Design review of a nanobody against a Spirochaetia gamma-glutamylcyclotransferase family protein

The target was a gamma-glutamylcyclotransferase family protein from Spirochaetia, possibly a single domain of it, and the binder was a 124-residue nanobody.

Target sequence: MHTVFVYGTLKRGFRLHDHMEGARFLAEGVLHGHRMHKITWYPAICADPEYRVYGELFEVDDAILEVLDEVEDRGILYERHLKTVDVLSLNHSGSIEMSEGSGPISEQIQAFVYIYMHPLEDGLIASGRFEK

Starting nanobody sequence: QVQLVESVGGLVQPGDSLRLSCAASGPNFNRYSFAWFRQVPGKEREFVSHIDFDGNTNYADSVEGRFTISRDSAKRTVYLQMNTLAPEDTAAYYCAASLSIGPFIGLVRRYSSWGQGTLVTVSS

The predicted pose of the binder on its target:
Amino acid sequence: MHTVFVYGTLKRGFRLHDHMEGARFLAEGVLHGHRMHKITWYPAICADPEYRVYGELFEVDDAILEVLDEVEDRGILYERHLKTVDVLSLNHSGSIEMSEGSGPISEQIQAFVYIYMHPLEDGLIASGRFEK
Amino acid sequence: QVQLVESVGGLVQPGDSLRLSCAASGPNFNRYSFAWFRQVPGKEREFVSHIDFDGNTNYADSVEGRFTISRDSAKRTVYLQMNTLAPEDTAAYYCAASLSIGPFIGLVRRYSSWGQGTLVTVSS
Repeated sequence: MHTVFVYGTLKRGFRLHDHMEGARFLAEGVLHGHRMHKITWYPAICADPEYRVYGELFEVDDAILEVLDEVEDRGILYERHLKTVDVLSLNHSGSIEMSEGSGPISEQIQAFVYIYMHPLEDGLIASGRFEK
Repeated sequence: QVQLVESVGGLVQPGDSLRLSCAASGPNFNRYSFAWFRQVPGKEREFVSHIDFDGNTNYADSVEGRFTISRDSAKRTVYLQMNTLAPEDTAAYYCAASLSIGPFIGLVRRYSSWGQGTLVTVSS
């Protein structure tokens, strides 16, 4: 079993989420030190200490991970890296409290993340949140 | 994984038409993009046409306007309609499939599934 952090069209309710069939949703998360851009209908991220990316954490087996590697054109369009992701707590009403307060980070997890292999210049999503 | 089987090709005359089909078996037909490639012996596989999972199509310059790629989800089949065939179109034709979202549709290594190929001969 592997943990993956998805920040774009693989998220719940997005057009490619069907590729996550059989995966277990764990939590929402934040990947610090990365900047998001919109390519076309999908986003991409690259390293940048001034930004952060919001996404979702899933537990996947080897079969799903292989599918994701194909979907993301691993080695051509994206590379898969292991990154530390801050776990966000869900409020029991089903909403996320997105406080940027100084409180301690309660949980971090190692997760695979797909990082774009090419320059990202246009289409900055400064919020780090890919929306419908 | 998707399994791909091309229809039987054929021997045709210049100016003729021929339609190839590619039967796709296995789960999740609608998640795949499909492409046709062709190969002349001793040469690399050449991109012919691509259709993504939204139905958007792309063609190599050498076939645009003459060839049409299509897909039929109910029949789980991909087609290549080849019109105005010329001797230069003689090749083994391969159906290929990929889950990729990327733009590099002409790269052979992007495709995870391939048919066995079918020979189309246009007499000279």

The site combined helices and loops. The nanobody's CDR1 lay against target Asp18, His19 and Glu21, its CDR2 against Arg15 and Trp41, and its CDR3 against Trp41, Tyr42 and the stretch from Glu70 to Leu77. Numbering ran sequentially along each chain, without an antibody scheme.

All structures were computed, and each edit's effect was inferred from those predictions rather than measured. Each candidate was compared with the reference, the best design up to that point.

The first candidate carried p.Ser112Asn in CDR3, where serine hydrogen-bonded to target Glu70. Predicted affinity after the edit was about unchanged, so the starting design remained the reference. Asparagine rested against Glu70 without the hydrogen bond, suggesting that this bond mattered little. Elsewhere, binder Arg31 traded its salt bridge with target Glu21 for one with Asp18.

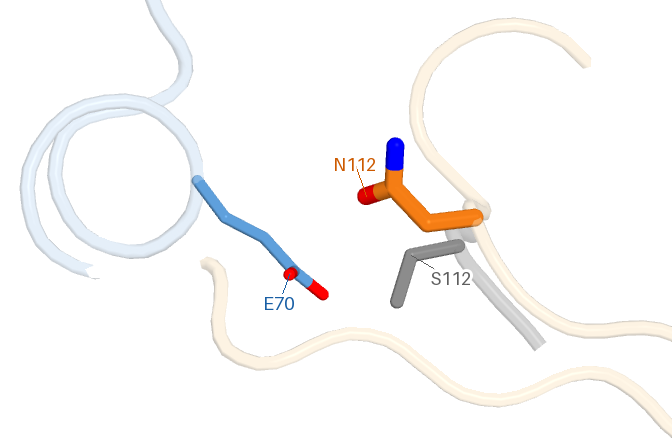
The p.Ser112Asn edit beside target Glu70, with the old side chain gray, the new one orange and target residues blue. The close-ups each come from a single predicted structure, whose polar contacts are dashed; the discussion ignores those that don't recur across predictions.

Next came p.Leu107Glu, replacing a CDR3 leucine that lay against target Ile76. My guess from the model was that it left binding much as it was, and it was not kept. Glutamate found no lasting partner. The leucine's contact was probably peripheral, since binder Phe104 and Arg109 also covered Ile76.

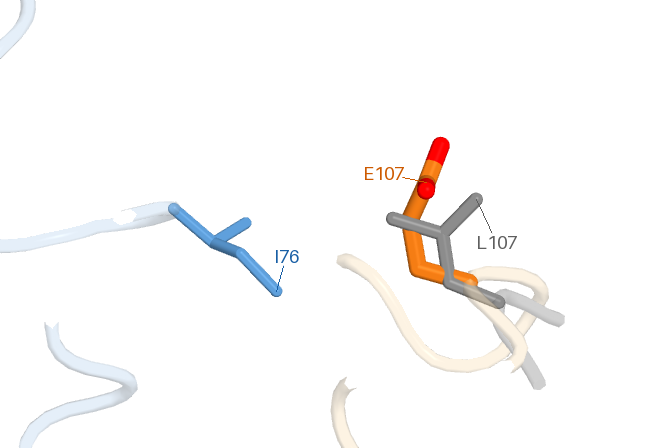
The p.Leu107Glu edit near target Ile76.

In CDR2, p.Phe53Tyr added a hydroxyl to a ring that sat against target Trp41. Carrying it, the binder was predicted to bind worse than the reference, which stood. Tyrosine only grazed target Arg15, Leu16 and Trp41, and binder Arg110 lost its salt bridge to target Asp73. The hydroxyl may have kept the ring from settling against the tryptophan.

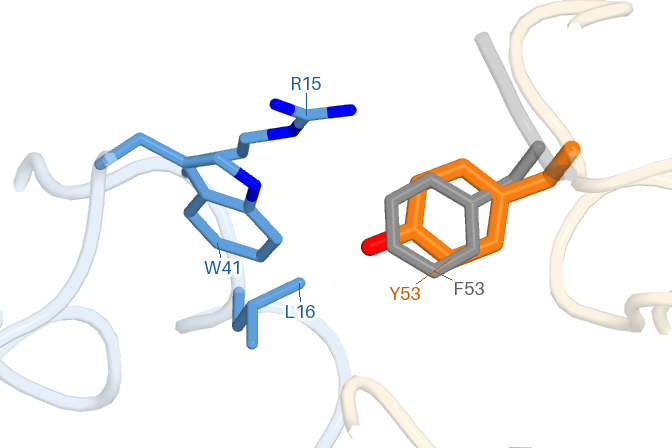
The p.Phe53Tyr edit among target Arg15, Leu16 and Trp41.

One candidate combined p.Leu99Ala, p.Ile101Lys and p.Phe104Tyr in CDR3. Leu99 had touched target Glu70 and Val71, with a backbone hydrogen bond to Glu70. Ile101 had touched Trp41, Tyr42 and Val71, pairing backbones with the last, and Phe104 had covered Ile76 and Leu77. Computed affinity improved, and this candidate became the reference.

Lys101 retained the backbone pairing, lay along target Leu16, Trp41, Tyr42 and Tyr78, and formed a salt bridge with Glu72. Lysine plausibly suited this spot because its hydrocarbon stem could lie against aromatic rings while its charged tip reached an acid. Ala99 kept Glu70 but lost Val71, Tyr104 kept Ile76 but lost Leu77, and the Arg110 salt bridge lapsed. No single edit could be credited with the gain.

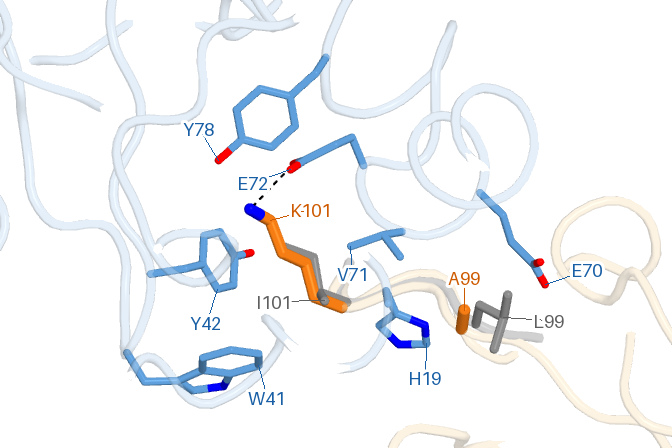
The p.Ile101Lys and p.Leu99Ala edits with target His19, Trp41, Tyr42, Glu70, Val71, Glu72 and Tyr78.

The reversion p.Ala99Leu followed, at an alanine that touched target Glu70 and bonded to it through the backbone. The prediction was that it strengthened binding, and it was carried forward. Leucine kept that bond and also reached target Val67, probably covering the helix surface better. Binder Tyr104 gained a hydrogen bond to target His118, and Leu107 returned to Ile76. The earlier gain therefore seemed to have come from Lys101, Tyr104 or both, despite the alanine.

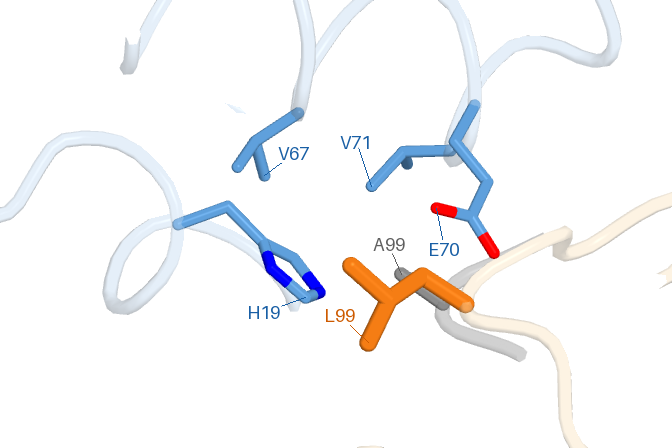
The p.Ala99Leu edit near target His19, Val67, Glu70 and Val71.

The edit p.Tyr104Lys replaced the ring that touched target Ile76 and hydrogen-bonded to His118. With it, the binder was expected to bind less well than the reference, and tyrosine stayed. Lysine still reached Ile76 but not His118, while binder Leu107, Arg109 and Arg110 lost contacts along the same target loop. The ring may have helped hold this part of CDR3 in place.

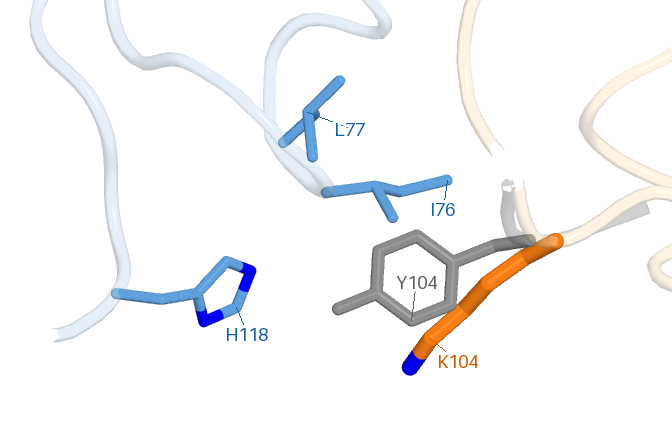
The p.Tyr104Lys edit near target Ile76, Leu77 and His118.

Back in CDR2, p.Phe53Ser put a small polar residue in place of the ring against target Trp41. Predicted affinity was greatly reduced, and the edit was dropped. The model could not place this binder reliably, so no new contacts could be read. Loss of aromatic packing was a plausible cause.

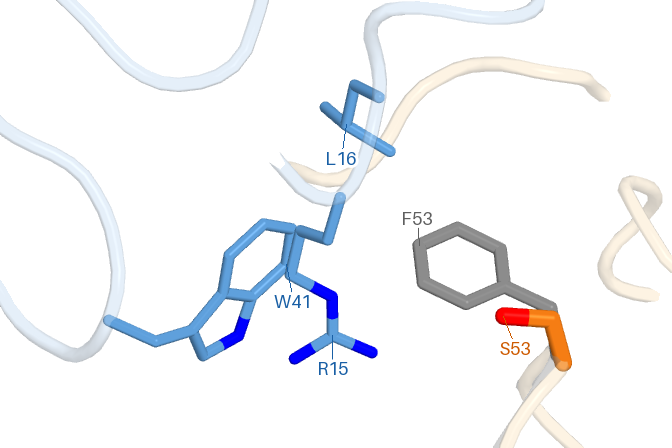
The p.Phe53Ser variant laid onto the earlier design's pose, with target Arg15, Leu16 and Trp41.

In CDR3, p.Ser100Asp changed a serine that hydrogen-bonded to target Asp73. My reading of the prediction was that it weakened binding severely, leaving the reference in place. Again no trustworthy binding arrangement emerged. An added carboxylate would probably have been repelled by target Glu70, Glu72 and Asp73, and may also have been crowded.

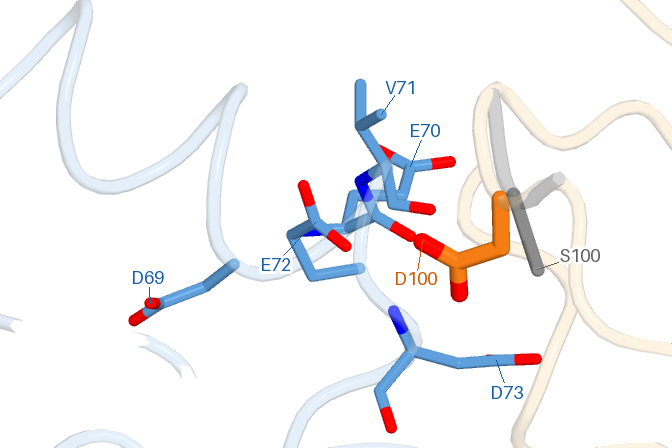
The p.Ser100Asp variant laid onto the earlier design's pose, with target Asp69, Glu70, Val71, Glu72 and Asp73.

With p.Phe53Gly, the side chain facing target Trp41 was removed altogether. This binder was modelled as binding worse than the reference and was set aside. Glycine made no stable contact, and the bridge from binder Arg110 to target Asp73 disappeared. All three replacements thus pointed to a preference for phenylalanine against Trp41, though the contacts did not explain why glycine cost less than serine.

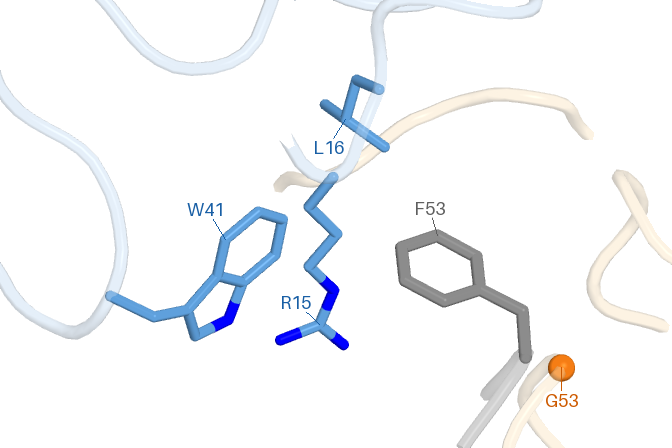
The p.Phe53Gly edit near target Arg15, Leu16 and Trp41.

The edit p.Ser100Gly removed the hydroxyl that bonded to target Asp73. Expected affinity improved, making this candidate the reference. Glycine itself only brushed target Glu70, Val71 and Asp73, but its neighbours gained: Leu99 reached Val71, while Lys101 touched Leu77 and made a backbone hydrogen bond to Asp73. Less bulk and more backbone freedom probably let CDR3 settle closer, outweighing the lost serine bond.

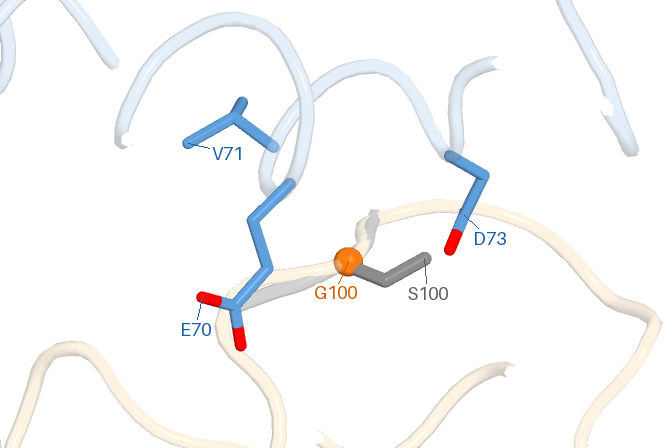
The p.Ser100Gly edit beside target Glu70, Val71 and Asp73.

Further along CDR3, p.Arg110Tyr replaced an arginine that formed a salt bridge with target Asp73 and leaned on Ile76. My guess from the model was that it weakened binding greatly, so arginine was retained. Tyrosine touched Asp73 but offered no countercharge. Binder Tyr104 also lost its packing against target His118, and Leu107 left Ile76, suggesting that the arginine had supported neighbouring contacts too.

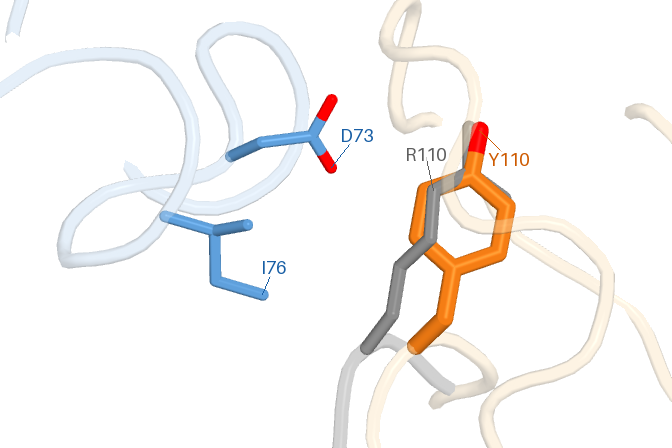
The p.Arg110Tyr edit near target Asp73 and Ile76.

Then came p.Tyr104Leu, at a tyrosine that by now touched target Ile76, Leu77 and His118 and hydrogen-bonded to the histidine. Carrying it, the binder was predicted to bind far worse than the reference, and it went no further. Leucine held only Ile76, while binder Lys101 lost target Leu77 and Arg110 lost Ile76. As with lysine, a nonaromatic side chain apparently could not match tyrosine's broad ring and its bond to His118.

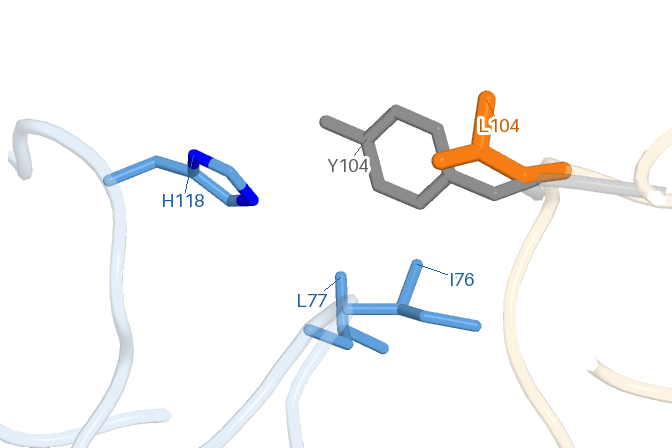
The p.Tyr104Leu edit near target Ile76, Leu77 and His118.

In CDR2, p.Asp54Pro replaced the aspartate that formed a salt bridge with target Arg15. Computed affinity fell sharply, and the reference stood. Proline had no persistent target contact, and the adjacent Phe53 came away from target Trp41. Both the missing charge and proline's backbone constraint could have contributed.

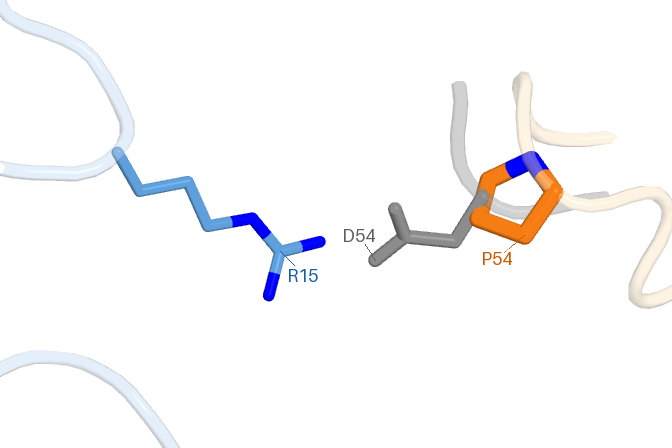
The p.Asp54Pro edit near target Arg15.

The edit p.Gly100Tyr placed a large ring where glycine had lightly touched target Glu70, Val71 and Asp73. The model suggested that it weakened binding drastically, and glycine was kept. The binder's placement was too uncertain to interpret. Together with the aspartate and glycine results, this suggested that the position had very little room.

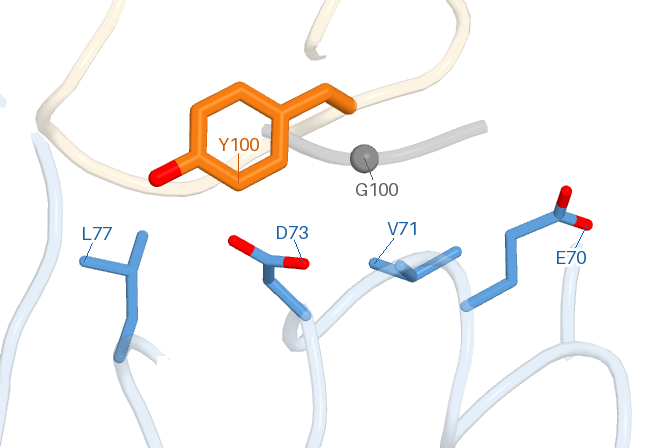
The p.Gly100Tyr edit near target Glu70, Val71, Asp73 and Leu77.

Another candidate combined p.Arg31Phe, p.Asp54Lys and p.Ala97Val. Arg31 had lain against target Asp18 and His19 and formed a salt bridge with Glu21, Asp54 had paired with Arg15, and Ala97 had only skimmed Glu70. With these edits, the binder was expected to bind far worse than the reference, and none was kept. Phe31 preserved the packing but lost the salt bridge, Lys54 put a positive charge beside Arg15, and Val97 made no consistent contact. Disrupted charge pairing was a likely cause, but the edits' separate effects could not be resolved.

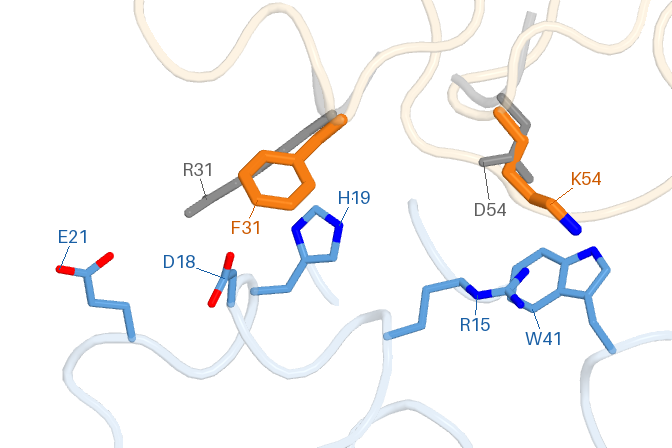
The p.Arg31Phe and p.Asp54Lys edits with target Arg15, Asp18, His19, Glu21 and Trp41.

The best design overall was the candidate that introduced Gly100. It differed from the start by p.Ser100Gly, p.Ile101Lys and p.Phe104Tyr, and was predicted to bind far better, with a confidently modelled interface.

Final nanobody sequence: QVQLVESVGGLVQPGDSLRLSCAASGPNFNRYSFAWFRQVPGKEREFVSHIDFDGNTNYADSVEGRFTISRDSAKRTVYLQMNTLAPEDTAAYYCAASLGKGPYIGLVRRYSSWGQGTLVTVSS

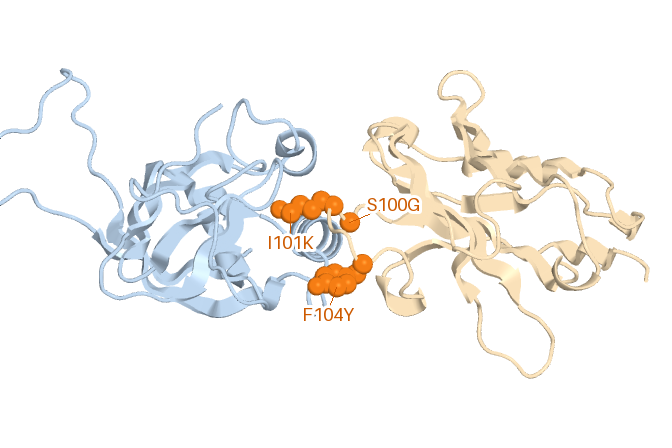
The whole final complex, with the target pale blue, the binder pale orange and side chains that differ from the start as orange spheres.

For this target, the predictions favored a CDR3 fitted closely along target Glu70 to Leu77, with leucine at binder position 99 against the helix and glycine at 100, allowing backbone bonds from positions 101 and 102 to target Asp73. They favored tyrosine at 104 against target Ile76, Leu77 and His118, and arginine at 110 opposite Asp73. Lysine at 101 fitted among the target's aromatic rings and reached Glu72, although it was never tested alone. In CDR2, they favored phenylalanine at 53 against target Trp41 and aspartate at 54 opposite Arg15. Arg31 faced the acidic target residues Asp18 and Glu21, but its own contribution was not isolated.

Binder positions 107 and 112 each tolerated the one replacement tried. The predictions argued against bulk or negative charge at 100, nonaromatic residues at 104, shrinking or hydroxylating the ring at 53, and giving up the complementary charges at 54 and 110.